# Side-chain swaps in a nanobody against a bacterial ABM domain

The starting design was a 114-residue nanobody (VHH) modelled against a bacterial ABM domain-containing protein. Its CDR3 lay across target strands and a helix, CDR1 touched that helix, and CDR2 met a loop.

Target sequence: MSKKLSIIRFKPKPEHYDDFLQDVIENGKEREPGTHFVMKKDDEVIAIVIRDSEGFEQSAQDGVVNWLDERRPMLQEFDPVNRHTIPMTGDLIE

Starting nanobody: QVQLQESGGGLVQAGGSLRLSCAASGSNFRNYDLGWYRQAPGKQREFVAISFVDDTYYAGSVKGRFTISRDNAKNTVYLQMNSLEPEDTAVYYCNVRSVEFAYWGQGTQVTVSA

A model of the two together, with the target as the first chain:
Amino acid sequence: MSKKLSIIRFKPKPEHYDDFLQDVIENGKEREPGTHFVMKKDDEVIAIVIRDSEGFEQSAQDGVVNWLDERRPMLQEFDPVNRHTIPMTGDLIE
Amino acid sequence: QVQLQESGGGLVQAGGSLRLSCAASGSNFRNYDLGWYRQAPGKQREFVAISFVDDTYYAGSVKGRFTISRDNAKNTVYLQMNSLEPEDTAVYYCNVRSVEFAYWGQGTQVTVSA
């Protein structure tokens, strides 16, 4: 069973950076251990998520979309196309 | 697993029209952003159009000539391209993204002759 790795970039507003970073960390605690990591880099918060290929289910995505929608006021837009997130996904090679 | 397949490309004379389709297998995409990008020979891939859940956005060079639309029940996104110009010649890629992932199609060639 292959796994996917996603890297999701967020750019919090400076006044919300620490609060948003904490929110991403807390969101990761709801995931299976060893499958969610958080990186600070410059003005960005970066989530790294390992998922089974089956993790593309609609209900899981609805939950993450709702989580983000509630937090969009804390974020800057990268650009008009990406808005508040830049995700990248590929196969995890072990 | 998401698989994306573009269709509708081809050869057309300047001033003509084409309609691209991108069908996704697997998941329903009603909560996803669905986009079109293109890459001409020797150039970097560039944004064309995106359908957010409740809005759309176009690159300036195609606004007014191209229209993006979606059919969530069929997991399909469309790009209607009118008033085509030779500079629209490129491989067109569809893109599906959400908060945690982004997938790309394999591309369909559009060639606009003078």

Numbering is sequential along each chain, rather than by an antibody scheme. All structures and outcomes here were computed, with a model's rating of the interface standing in for measured binding. Each trial was made from, and compared with, the best design so far, called the baseline.

## Trial 1: N31Y + F52D

Binder Asn31, in CDR1, hydrogen-bonded to target Asp62, while Phe52, in CDR2, rested on target Val81 and Arg83. The double swap was far inferior by the score. The model could not place it reliably, and neither swap could be blamed individually.

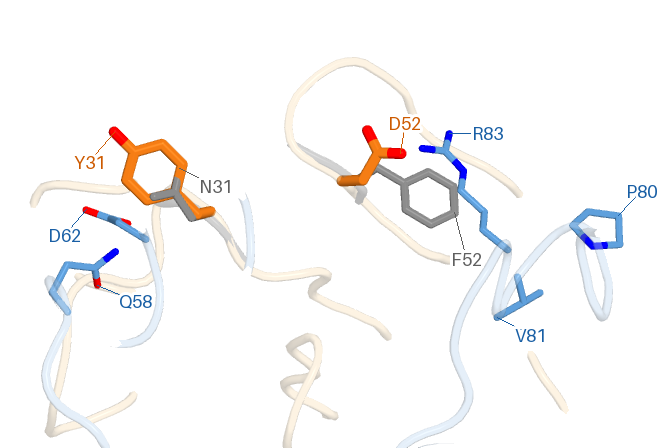
N31Y + F52D laid onto the earlier pose near target Asp62, Val81 and Arg83, with old side chains gray, new ones orange and target residues blue. Dashes in these pictures mark polar contacts in a single prediction; the text counts only contacts that most of the models share.

## Trial 2: S27I

Ser27, in CDR1, had no lasting contact with the target. Predicted affinity increased greatly, and S27I entered the baseline. Ile27 packed against target Phe56, probably covering aromatic surface that a small, polar serine could not. Binder Asn28 and Tyr32 also gained hydrogen bonds to target Gln58 and Asp62, respectively, though Ser98 lost its bond to target Gln61.

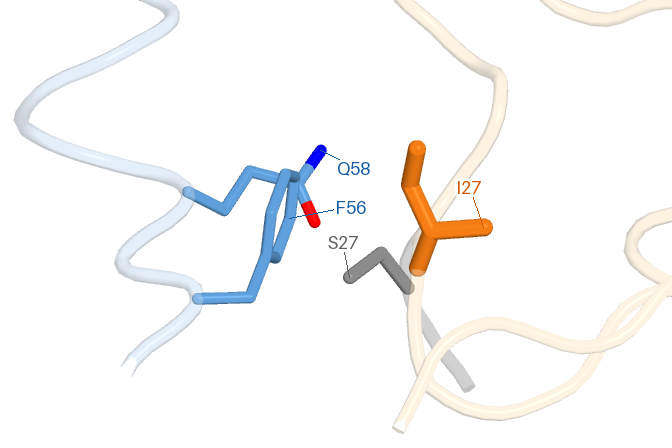
S27I beside target Phe56 and Gln58.

## Trial 3: F52L

Phe52 lay against Val81 and Arg83 in the target loop. The leucine variant was expected to be a much weaker binder. Leu52 found no steady partner, the pose shifted, and Ile27 left target Phe56. Hydrophobicity alone apparently could not replace a broad, flat ring.

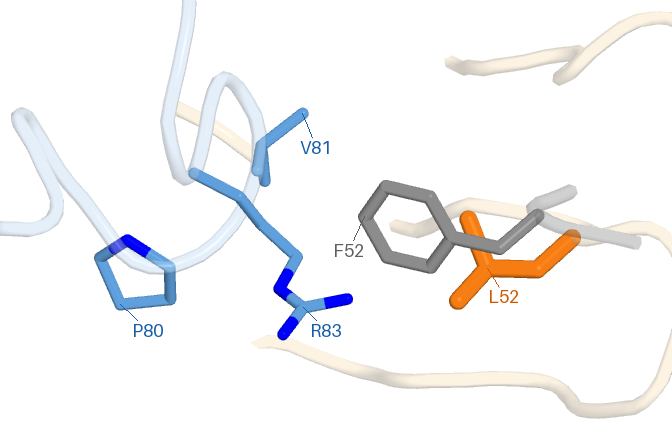
F52L near target Pro80, Val81 and Arg83.

## Trial 4: F52N

Asparagine replaced the same ring over target Val81 and Arg83. This was computed to be highly unfavorable, and no dependable pose emerged. A short amide presumably offered too little nonpolar surface.

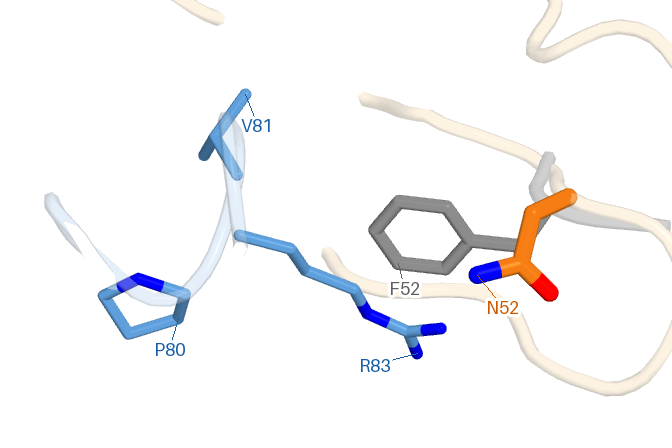
F52N laid onto the earlier pose by target Pro80, Val81 and Arg83.

## Trial 5: V99Y

Val99, in CDR3, nestled among target Phe10, Val64, Val65 and Leu68. With tyrosine, predicted affinity decreased sharply. Tyr99 kept Val64 and Leu68 and reached target Thr85, but the pose moved and CDR1 contacts were lost. The ring was probably too large for this hydrophobic pocket.

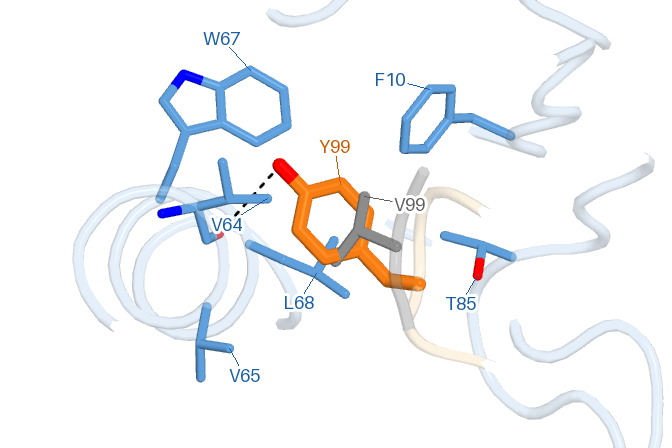
V99Y among target Phe10, Val64, Val65, Leu68 and Thr85.

## Trial 6: R97G

Arg97, in CDR3, hydrogen-bonded to target Asn82 and the Val81 backbone, and leaned on Pro87. The glycine variant was less likely to bind, by the model. Gly97 held no contact and the nanobody sat differently, suggesting that the long arginine had helped fix its orientation.

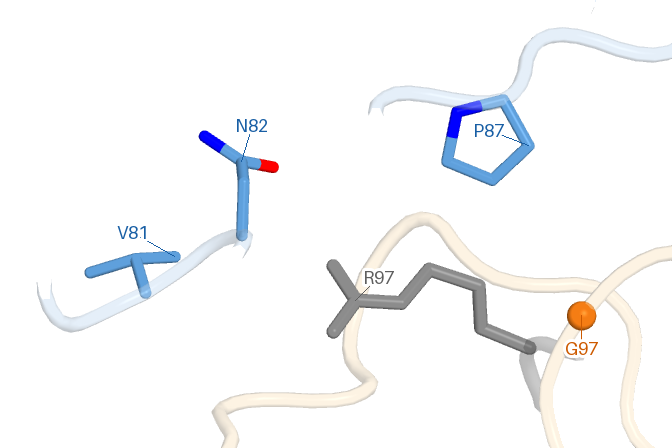
R97G near target Val81, Asn82 and Pro87.

## Trial 7: V99M

Methionine took the place of Val99 amid target Phe10, Val64, Val65 and Leu68. By the score, it was far inferior. Met99 kept most of those partners, trading Val65 for Trp67, so the contacts explained little. The pocket may prefer a compact side chain to a long one.

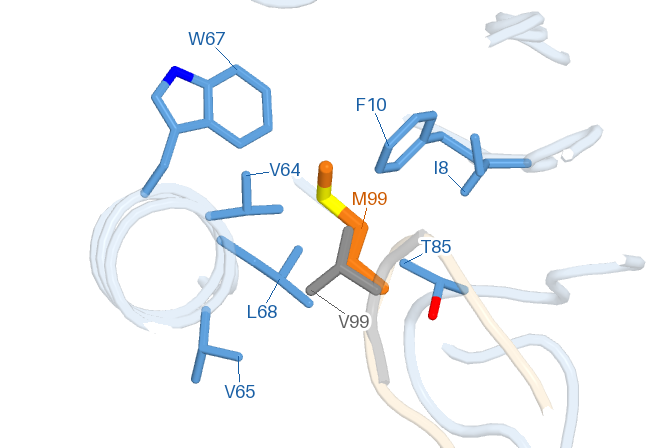
V99M with target Phe10, Val64, Val65, Trp67 and Leu68.

## Trial 8: N31R

Binder Asn31 made a hydrogen bond to Asp62 on the target helix. The swap was computed to be favorable, and it joined S27I in the baseline. The binder's new Arg31 bonded to target Asn66 and the Asp62 backbone while lying against Val65. Its length likely let it follow the helix, pairing a nonpolar stem with a hydrogen-bonding tip.

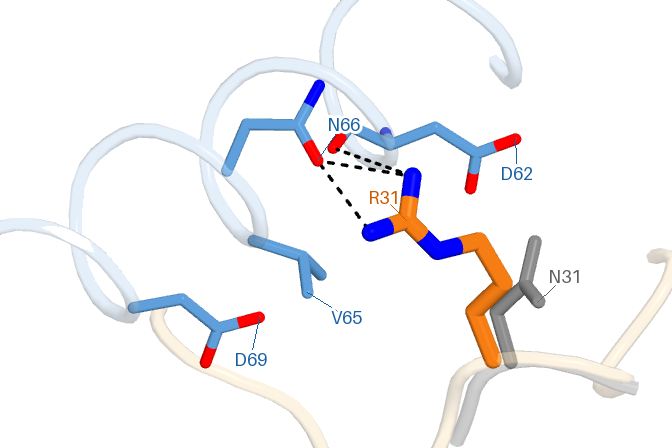
N31R along target Asp62, Val65, Asn66 and Asp69.

## Trial 9: F52R

Phe52 still covered target Val81 and Arg83. Arginine here gave a much weaker expected binder. Arg52 bonded to the backbone of target Pro80 and Val81, but the ring's packing vanished, as did the hold of binder Val2 and Ile27 on target Phe56. The added hydrogen bonds apparently could not compensate.

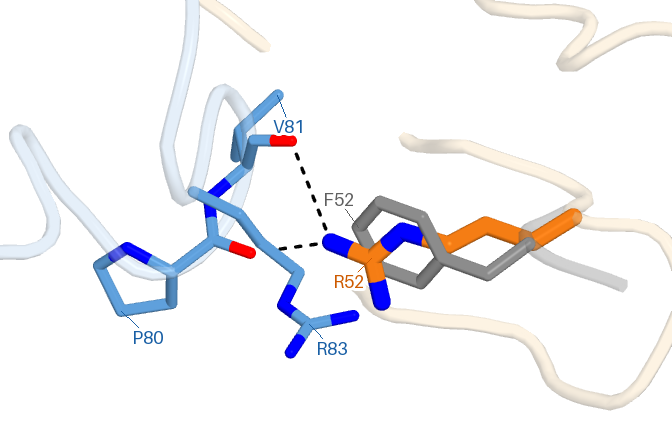
F52R beside target Pro80, Val81 and Arg83.

## Trial 10: F101M

Phe101, in CDR3, pressed against target Phe56 and Gln61. Predicted affinity fell steeply with methionine. Met101 touched the same pair, yet binder Val2 left Phe56 and two CDR1 hydrogen bonds to target Asp62 disappeared. A rigid ring may support the surrounding contacts better than a flexible chain.

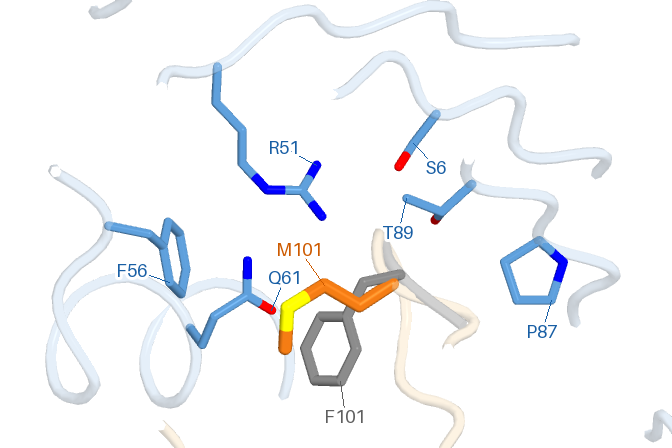
F101M near target Phe56 and Gln61.

## Trial 11: R97Q + V99A

Arg97 contacted target Val81 and Pro87, and Val99 sat against target Phe10, Val64 and Leu68. By the model, the pair of swaps made binding much less likely, leaving no trustworthy pose. Both shortened a contacting side chain, but their effects could not be separated.

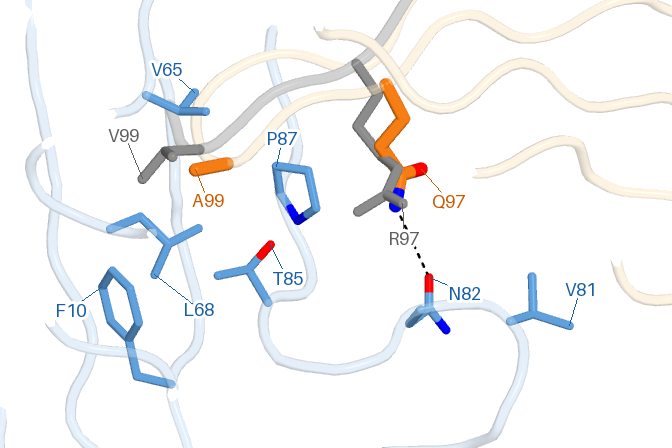
R97Q + V99A with target Phe10, Leu68, Val81 and Pro87.

## Trial 12: V53P + A102S

Val53, in CDR2, had no regular target partner. Ala102, in CDR3, touched target Pro87 and bonded through its backbone to Thr89. The variant was superior by the score, and both swaps were carried forward. Pro53 remained out of contact and Ser102 kept alanine's interactions, so the contacts did not explain the gain. Proline might have stiffened CDR2, but neither swap was tested alone.

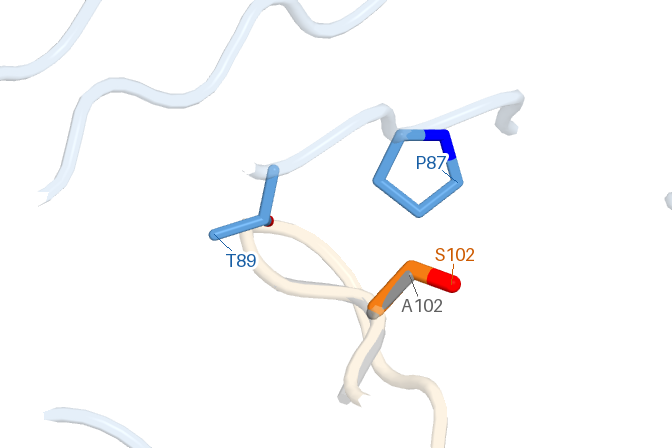
A102S beside target Pro87 and Thr89.

## Trial 13: F52I + F101L

Phe52 met target Val81 and Arg83, while Phe101 met target Phe56 and Gln61. Making both aliphatic was computed to be strongly unfavorable. The model found no convincing placement, perhaps because two separate patches lost their rings at once.

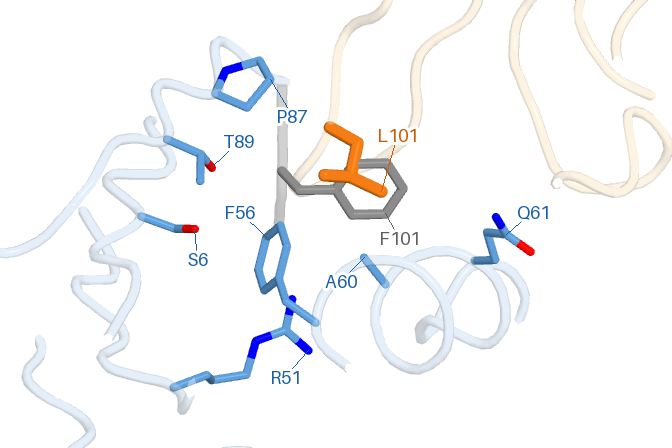
F101L near target Arg51, Phe56 and Gln61.

## Trial 14: F52S

Serine replaced Phe52 at its site on target Val81 and Arg83. A large decrease in predicted affinity followed, and the pose was uncertain. Like the other replacements here, serine lacked the aromatic face that this loop seemed to need.

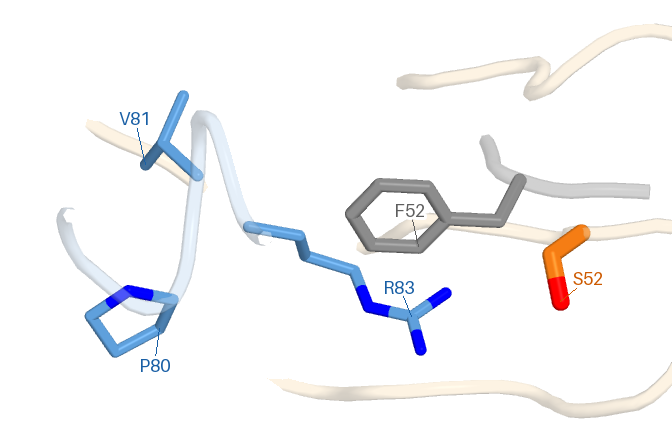
F52S by target Pro80, Val81 and Arg83.

## Trial 15: F101K

Phe101, lying against target Phe56 and Gln61, became lysine. The result was expected to be a far weaker binder. Lys101 kept both partners and added hydrogen bonds to target Ser59 and the Phe56 backbone, but binder Val2 and Ile27 lost Phe56. Putting a charge in place of the ring likely unsettled this hydrophobic cluster.

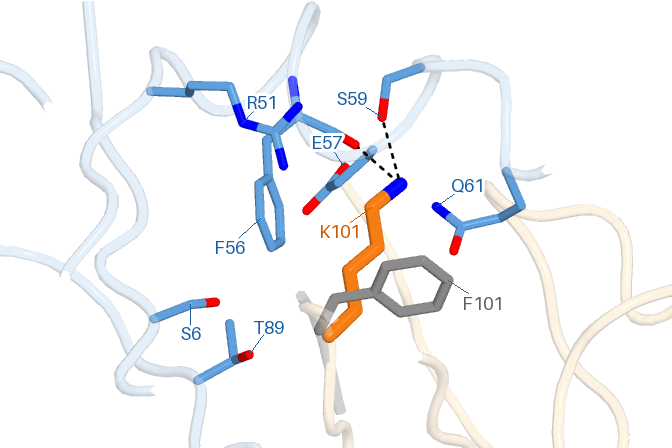
F101K with target Phe56, Ser59 and Gln61.

## Trial 16: R31Y

Binder Arg31 spanned target Asp62, Val65 and Asn66. Tyrosine proved far inferior by the score. Tyr31 only brushed Asp62, and its neighbors Asn28 and Tyr32 lost hydrogen bonds too. A stiff ring probably could not track the helix as arginine had.

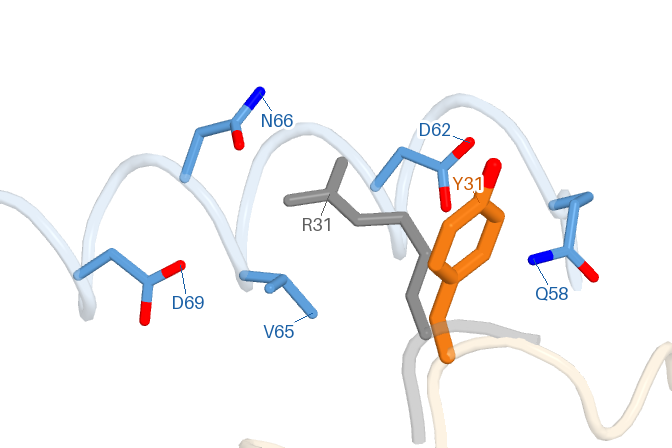
R31Y along target Asp62, Val65 and Asn66.

## Trial 17: Y103V

Tyr103, at the end of CDR3, touched target Phe56 and Thr89. Predicted affinity decreased with valine. Val103 held neither, presumably being too short. Binder Arg31 also exchanged its bond to the target Asp62 backbone for a salt bridge with Asp69.

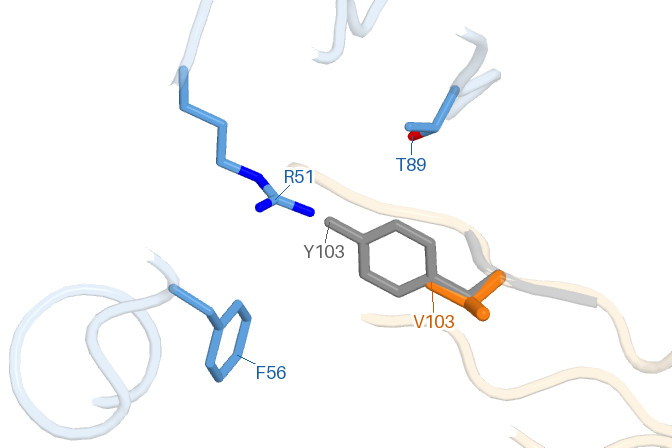
Y103V near target Arg51, Phe56 and Thr89.

## Trial 18: F101L

Phe101, the partner of target Phe56 and Gln61, was swapped for leucine, this time alone. The model rated the variant less likely to bind. Leu101 touched target Arg51 and Gln61 but left Phe56, as did binder Val2 and Tyr103. This again suggested that the ring organized the packing around Phe56.

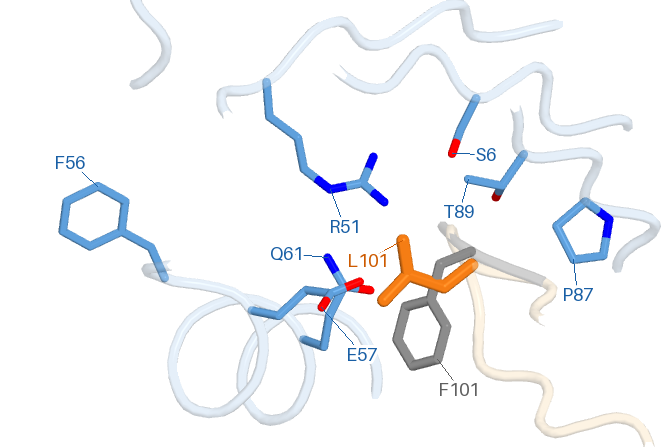
F101L with target Arg51, Phe56 and Gln61.

## The final design

The best design came from trial 12 and carried S27I + N31R + V53P + A102S. It had a confidently modelled interface and was expected to be a much stronger binder than the start.

Final nanobody: QVQLQESGGGLVQAGGSLRLSCAASGINFRRYDLGWYRQAPGKQREFVAISFPDDTYYAGSVKGRFTISRDNAKNTVYLQMNSLEPEDTAVYYCNVRSVEFSYWGQGTQVTVSA

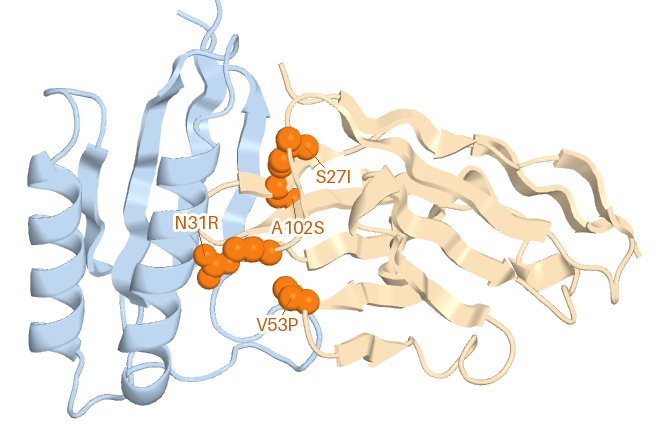
The final complex, with the target pale blue, the binder pale orange and side chains that differ from the start as orange spheres.

## What this target wants from a binder

The predictions favored a hydrophobic cluster around target Phe56, built from binder Val2, Ile27, Tyr32, Phe101 and Tyr103. Isoleucine at 27 brought the largest gain, and the rings at 101 and 103 outperformed every replacement tried.

On the target helix, the model preferred a long, hydrogen-bonding arginine at binder position 31, and compact valine at 99 for the pocket formed by target Phe10, Val64 and Leu68. Beside it, binder Glu100 kept a salt bridge to the target's own Arg31, though it was never varied.

At the target loop from Pro80 to Arg83, the predictions favored phenylalanine at binder position 52 and arginine at 97. In the final design, binder Asp54 and Asp55 also paired with target Arg83. Pro53 and Ser102 were supported only as a pair.

The model argued against removing the rings at 52, 101 or 103, enlarging 99, stripping the side chain from 97, or putting tyrosine at 31. New hydrogen bonds did not rescue swaps that gave up the packing around target Phe56.